An arginine in the loop that follows a helix marks the site addressed here on the S4 RNA-binding domain of ribosomal large subunit pseudouridine synthase B from Haemophilus influenzae. The binder is an antibody Fv, numbered sequentially along each chain. All structures and binding effects come from prediction and are presumably fair estimates, but none has been measured.

Target: EKLQKVLARAGQGSRREIETMIAAGRVSVEGKIATLGDRIDVHSGVKVRIDGQIINLSHTQKEICRVLMYYKP

Starting design: VH: QVQLVQSGGGVVQPRRSLRLSCAASGFTLSKYIMHWVRQAPGKGLEWVAVISMNGSTKYYADSVKGRFTVSRDNSKNTLYLQMNSLRAEDTSVYYCARQGGFYDENYGHYIGMDTWGQGTLVTVSS VL: QPVLTQPPSASGSPGQRVTISCSGSSSFTGFNSLNWYQQLPGTAPKLLIYSYDKRPSGVPDRFSGSKSGTSASLAISGLQSEDEAVYYCAAFTNKPGSIIVFGGGTKLTVL

Here is the predicted structure of the unmutated complex.
């Protein structure tokens, strides 16, 4: 899944704001500077940081599950 | 030794153009995000532009957007700032700066502008 | 655009401790990375402190940084004559037109 989509869903900003962060080198994945278009597997336990701070990605899966259950006919 | 050596400044008339160069030595430019920062005489620092590692993404201060273009030639290890439609308020010392980074499982690699060029004076005067 | 505010000047005598403040407009505590730069007369800026309180290699430990609520501070202990410089705080923003914002600078005079 695209990194900027994952971070937007985790509440870190709009997709445009996150694009700006990635281009400015503020986002890293497992200690490597991220680039635009990078993809991550949110289920793998990968560590994502903004300005050196670990971002909690776990709430994203929980929200998706609740939405699917709510809209089921 | 990690170093940024600048060239290309001088005195130019308003509405003219000038290109600044910033040559890196002791490190591989393509591994770093680069900035331009300027300082008007007797004034503080003003951020001007940033360019991504491969050059595909660029952002500019509103005061220069549409007139200045940052670029890099990673094969020559050199950063450029093309300044068009120059105005008196563009008179400044222009610095190139490397955005530093290192691997750190706990904190990441974000350490600010850790290497600066010596500065290049651009004077826009009629 | 976020604004970083510093006092325009500060002073101290050799051996003393001096602090320089840096305050962000509205909610400064939202910045995750704030840096300090030293600019000696006639020279390029030099990174002094990154991430609020971390020193790059070669910066003496008498320079320290801290975060306090809505403010950041640079402290210089054991003040020396070569510390006479302008000190800038700086922070990254999410705005494409102002990726980095600098404070106005604090001119430190050693008496």
């Amino acid at each position: 899944e695209k990194l900027q989509k994952v971070l937007a869903r985790a509440g870190q900003g709009s997709r445009r704001e996150i694009e700006t962060m990635i281009a400015a080198g503020r986002v890293s994945v497992e200690g490597k500077i991220a680039t635009l278009g990078d993809r991550i597997d949110v289920h793998s336990g990968v560590k994502v940081r903004i300005d050196g701070q670990i971002i909690n990605l776990s709430h994203t899966q929980k929200e998706i599950c609740r939405v699917l259950m709510y809209y089921k006919p | 030794q990690v170093q940024l050596v600048q060239s290309g400044g001088g005195v130019v008339q308003p509405r003219r153009s000038l290109r600044l160069s910033c040559a890196a030595s002791g490190f591989t430019l393509s591994k770093y995000i680069m900035h331009w920062v300027r300082q008007a005489p007797g004034k503080g620092l003003e951020w001007v532009a940033v360019i991504s590692m491969n050059g595909s993404t660029k952002y500019y201060a509103d005061s220069v957007k549409g007139r200045f273009t940052v670029s890099r030639d990673n094969s020559k290890n050199t950063l450029y700032l093309q300044m068009n439609s120059l105005r008196a308020e563009d008179t400044s010392v222009y610095y190139c700066a490397r955005q530093g980074g290192f691997y750190d499982e706990n904190y990441g690699h974000y350490i600010g502008m850790d290497t600066w060029g010596q500065g290049t004076l651009v004077t826009v005067s009629s | 655009q976020p604004v970083l505010t510093q006092p325009p000047s500060a002073s101290g005598s050799p051996g003393q401790r001096v602090t320089i403040s840096c305050s962000g407009s509205s909610s400064f505590t939202g910045f995750n990375s704030l840096n300090w730069y030293q600019q000696l007369p006639g020279t390029a800026p030099k990174l002094l402190i990154y991430s609020y309180d971390k020193r790059p290699s070669g910066v003496p430990d008498r320079f320290s940084g801290s975060k306090s609520g809505t403010s950041a501070s640079l402290a210089i202990s054991g003040l020396q004559s070569e510390d006479e410089a302008v000190y800038y705080c700086a922070a990254f923003t999410n705005k494409p037109g102002s990726i980095i914002v600098f404070g106005g600078g604090t001119k430190l005079t050693v008496l």

At the start, light-chain F92, T93 and N94 gather around that arginine, target R26. Heavy-chain I33, Q99, T57 and Y59 cover target T20, A23 and A24 on the helix, while CDR-H3 reaches target S28, G31 and I33.

In trial 1, heavy-chain N106S+H109L ranks about level with the starting design, which remains the current lead. Within CDR-H3, serine grazes target R49, where asparagine had no lasting contact. Leucine keeps the histidine's contact with target I33 but gives up S28, suggesting that a nonpolar side chain can serve here.

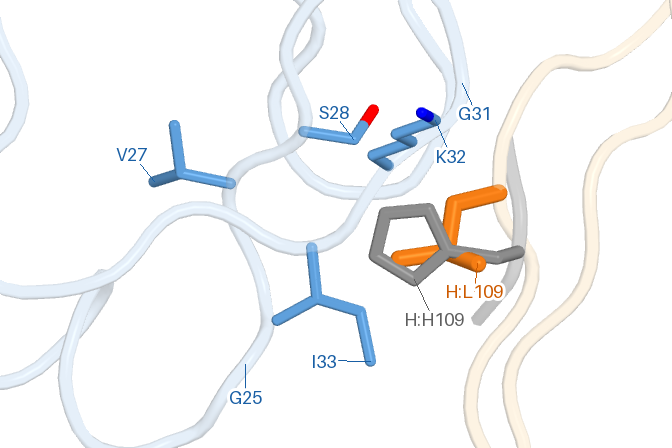
Heavy-chain H109L near target S28 and I33, with the old side chain gray, the new one orange and target residues blue. Throughout, dashed lines are the polar contacts of just the one model drawn; the description keeps to bonds found in a majority of the models.

Trial 2, heavy-chain G108L + light-chain P96M, is predicted to bind far more weakly. The CDR-H3 glycine skims target R49 and G52, and the CDR-L3 proline skims target T20. The variant cannot be placed reliably, perhaps because both replacements add bulk and change backbone preferences.

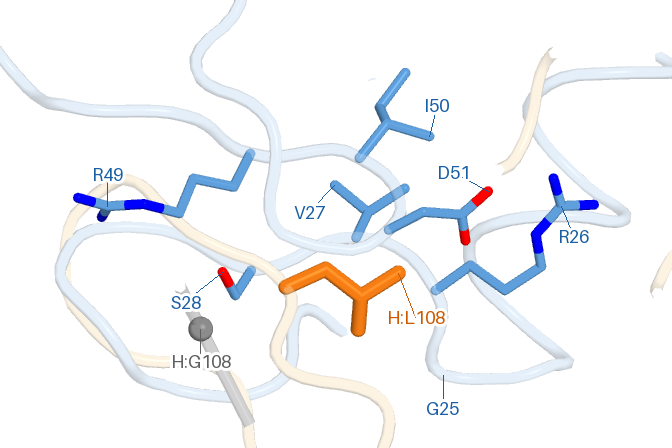
Heavy-chain G108L, overlaid on the lead's pose, near target S28 and R49.

Light-chain S33D+F92R, in trial 3, is expected to hurt greatly and leaves the binding mode uncertain. In the lead, the CDR-L1 serine lies against target D51 and the CDR-L3 phenylalanine against target R26. Each substitution would bring like charges together, a plausible source of repulsion.

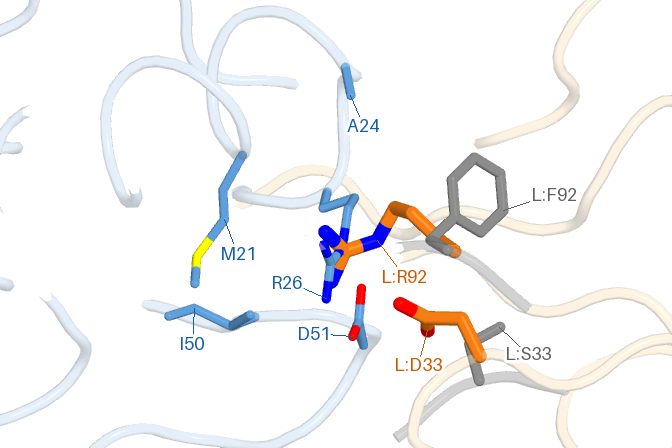
Light-chain S33D+F92R, overlaid on the lead's pose, near target R26 and D51.

Trial 4 combines heavy-chain G108N+H109Y and ranks much lower, with no dependable complex. Both replacements enlarge CDR-H3 where it passes target S28, I33 and R49. Since position 109 accepted leucine, losing the glycine is a reasonable suspect, although the tyrosine could also be responsible.

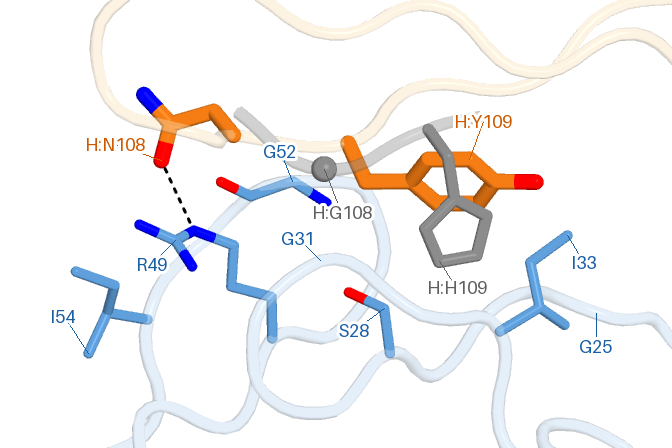
Heavy-chain G108N+H109Y near target S28, I33 and R49.

With light-chain F92Y+N94D, trial 5 is expected to be a much weaker binder, and its placement is unresolved. The original CDR-L3 asparagine hydrogen-bonds to target R26 and rests against E17 and M21. Aspartate might pair with the arginine but would also approach the glutamate, while tyrosine adds a hydroxyl that needs room.

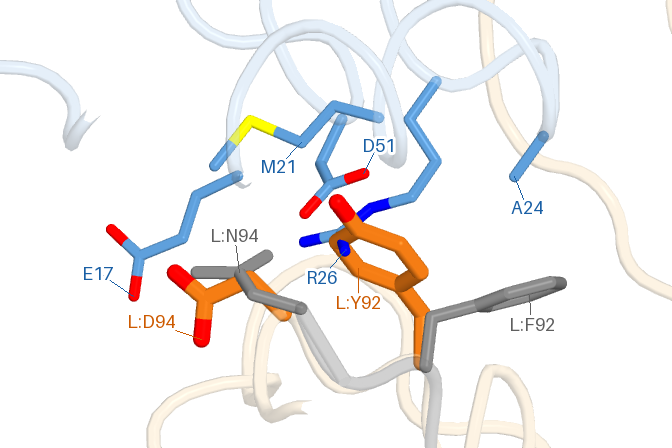
Light-chain F92Y+N94D, overlaid on the lead's pose, near target E17, M21 and R26.

Trial 6, heavy-chain N106Y + light-chain F92D, also ranks far lower and yields no trustworthy arrangement. Tyrosine enlarges a CDR-H3 residue that had no regular partner. Aspartate offers target R26 an opposite charge, but removes the ring against it and could be repelled by nearby target D51.

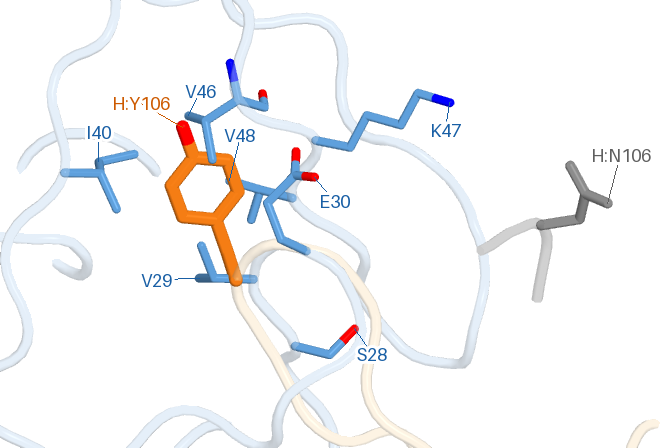
Heavy-chain N106Y, overlaid on the lead's pose, near target S28, E30 and K47.

Heavy-chain Y103F + light-chain F92I, in trial 7, is predicted to bind much more weakly. The CDR-H3 ring against target G31 loses its hydroxyl, and a branched side chain replaces the ring at target R26. No reliable complex emerges, and the contacts do not explain so large an effect.

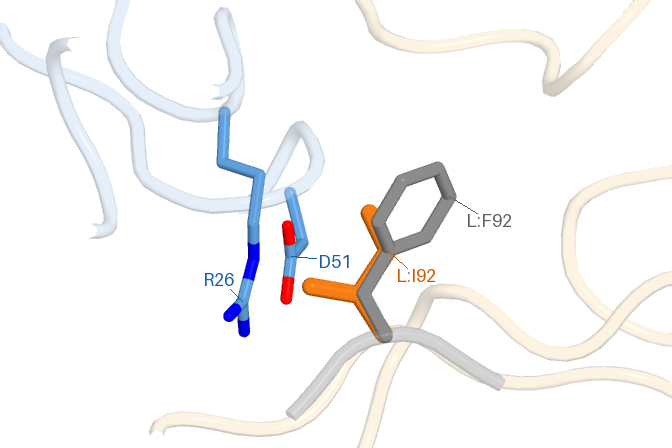
Light-chain F92I, overlaid on the lead's pose, near target R26 and D51.

In trial 8, heavy-chain T57F + light-chain N94F is expected to hurt badly, leaving the orientation undefined. A bulky ring replaces the CDR-H2 threonine against target A23. The other phenylalanine cannot reproduce the asparagine's hydrogen bond to target R26, so crowding and lost polar pairing may both contribute.

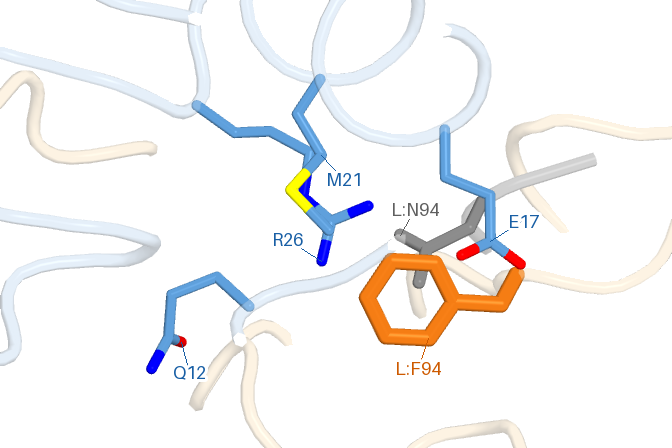
Light-chain N94F, overlaid on the lead's pose, near target E17, M21 and R26.

Trial 9, heavy-chain Y110G + light-chain N32H, ranks far below the lead and cannot be positioned with confidence. The CDR-H3 tyrosine has no persistent target contact but may support its loop. Histidine may fit less well than the CDR-L1 asparagine against target D51.

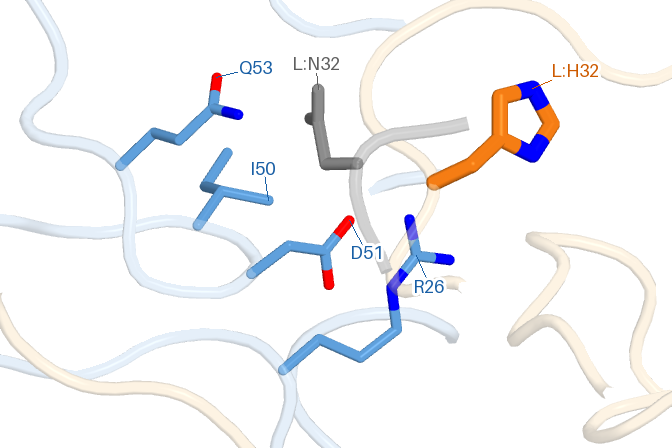
Light-chain N32H near target R26, D51 and Q53.

Light-chain N32H+F92W, in trial 10, is expected to be a far weaker binder, again without a settled complex. Both side chains grow where they meet target D51 and R26, possibly crowding those neighboring loops. Histidine is shared with trial 9 but is never tested alone.

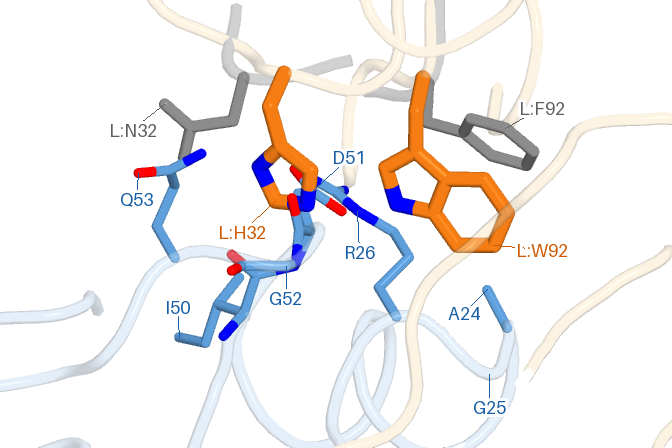
Light-chain N32H+F92W, overlaid on the lead's pose, near target R26 and D51.

Trial 11, light-chain F92P+K95R, is predicted to bind more tightly and becomes the current lead. Proline still lies against target R26, and arginine brushes target T20, which lysine did not steadily reach. Light-chain S33 gains a hydrogen bond to target D51. At target T20, light-chain N94 gains a backbone hydrogen bond and P96 settles closer, while heavy-chain I33 loses target A24. Proline may favorably constrain CDR-L3 in a way the other replacements at 92 could not, though its effect is inseparable from the arginine's.

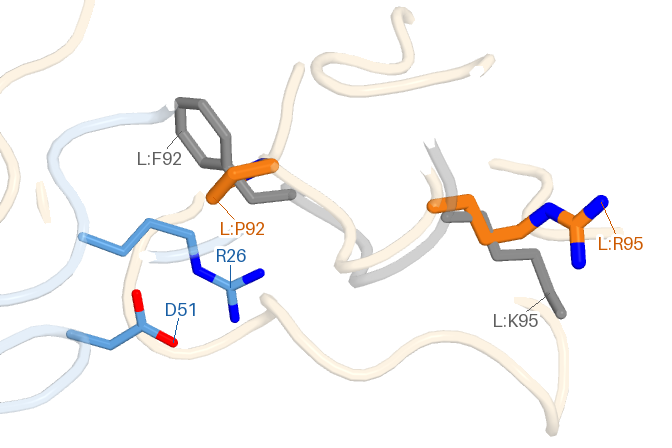
The light-chain F92P+K95R variant around target R26 and D51.

Heavy-chain Y110R + light-chain R95Y, in trial 12, ranks much lower and has no credible placement. In the current lead the CDR-H3 tyrosine lies against target R26, so arginine would remove a ring and add a like charge. The CDR-L3 substitution replaces a flexible side chain near target T20 with a stiffer one.

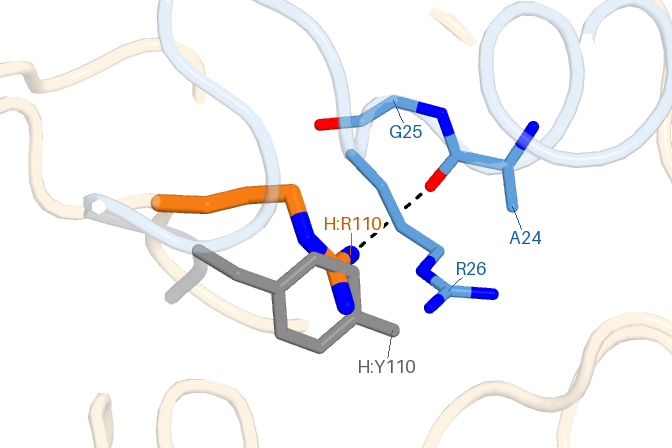
Heavy-chain Y110R near target A24, G25 and R26.

Trial 13, heavy-chain G108Y + light-chain T93E, is expected to hurt severely, and the complex is poorly defined. The glycine passes close to target S28, R49 and G52, probably leaving little room for a ring. The CDR-L3 threonine bonds to target R26 through its backbone, so glutamate need not add anything and might disturb the loop.

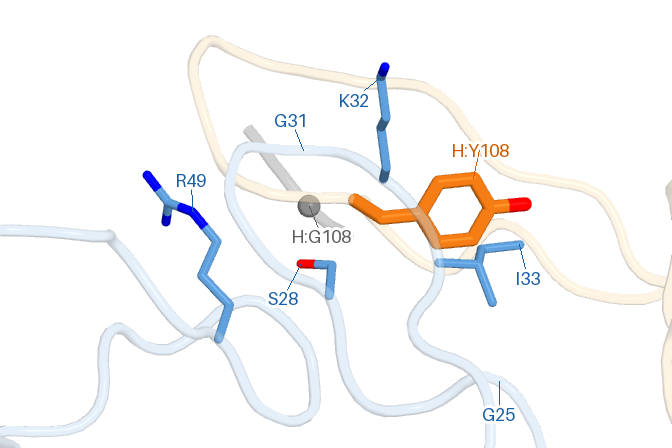
Heavy-chain G108Y, overlaid on the lead's pose, near target S28 and R49.

In trial 14, heavy-chain S52T + light-chain I99V is expected to be a stronger binder, and both substitutions are carried forward. The CDR-H2 threonine meets target A23, which serine did not consistently touch, plausibly through its added methyl group. The shorter CDR-L3 valine only grazes target T20 and A24, whereas isoleucine sat firmly against A24. Light-chain N94 loses its backbone bond to target T20 and P96 its close contact there, so those interactions appear dispensable.

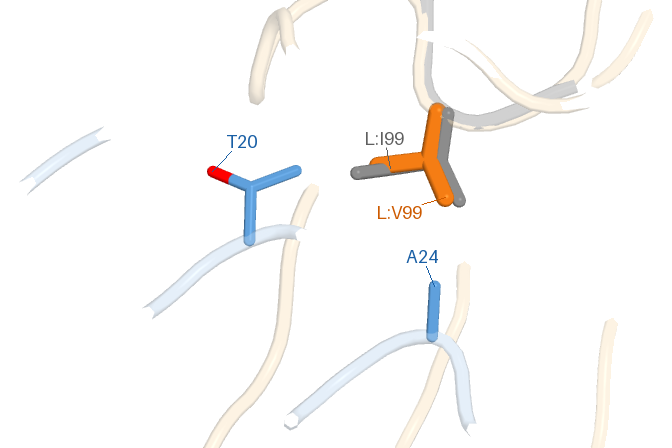
Light-chain I99V near target T20 and A24.

Trial 15, heavy-chain Y107G + light-chain G97S, ranks higher and becomes the current lead. The tyrosine had no stable contact, whereas glycine lightly touches target S28, G31 and R49. Heavy-chain N106 gains a backbone hydrogen bond to target R49, H109 regains target I33, and Y110 moves from target R26 to G52. Glycine may let CDR-H3 settle against the target's strands. Neither residue at light-chain 97 makes a lasting contact, but an indirect effect on CDR-L3 remains possible.

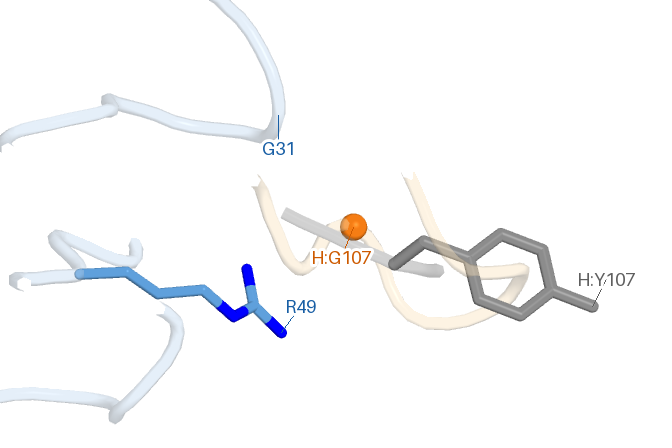
Heavy-chain Y107G near target G31 and R49.

The best design overall carries heavy-chain S52T+Y107G and light-chain F92P+K95R+G97S+I99V. It is predicted to bind far more tightly than the start, with a confidently modelled interface.

Final design: VH: QVQLVQSGGGVVQPRRSLRLSCAASGFTLSKYIMHWVRQAPGKGLEWVAVITMNGSTKYYADSVKGRFTVSRDNSKNTLYLQMNSLRAEDTSVYYCARQGGFYDENGGHYIGMDTWGQGTLVTVSS VL: QPVLTQPPSASGSPGQRVTISCSGSSSFTGFNSLNWYQQLPGTAPKLLIYSYDKRPSGVPDRFSGSKSGTSASLAISGLQSEDEAVYYCAAPTNRPSSVIVFGGGTKLTVL

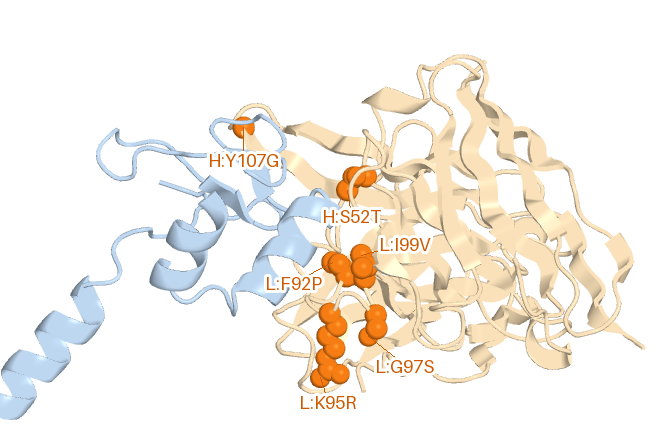
The final complex, with the target pale blue, the binder pale orange and side chains that differ from the start as orange spheres.

The predictions favor a binder that surrounds target R26 with neutral groups: proline at light-chain 92, the backbone of 93 and a hydrogen-bonding asparagine at 94. Target D51 suits a small hydroxyl at light-chain 33, with an asparagine beside it at 32. Target T20, A23 and A24 suit close nonpolar contact from heavy-chain Y59, T52 and I33, with Q99 bonding to the A24 backbone. In CDR-H3, glycines at 107 and 108 accompany a backbone bond to target R49, histidine at 109 covers target I33, and tyrosine at 110 lies against target D51 and G52.

The predictions disfavor side chains at heavy-chain 108, like charges facing target R26 or D51, and replacing light-chain N32, N94 or heavy-chain Y110. Because every substitution is tested in a pair, these preferences remain inferences.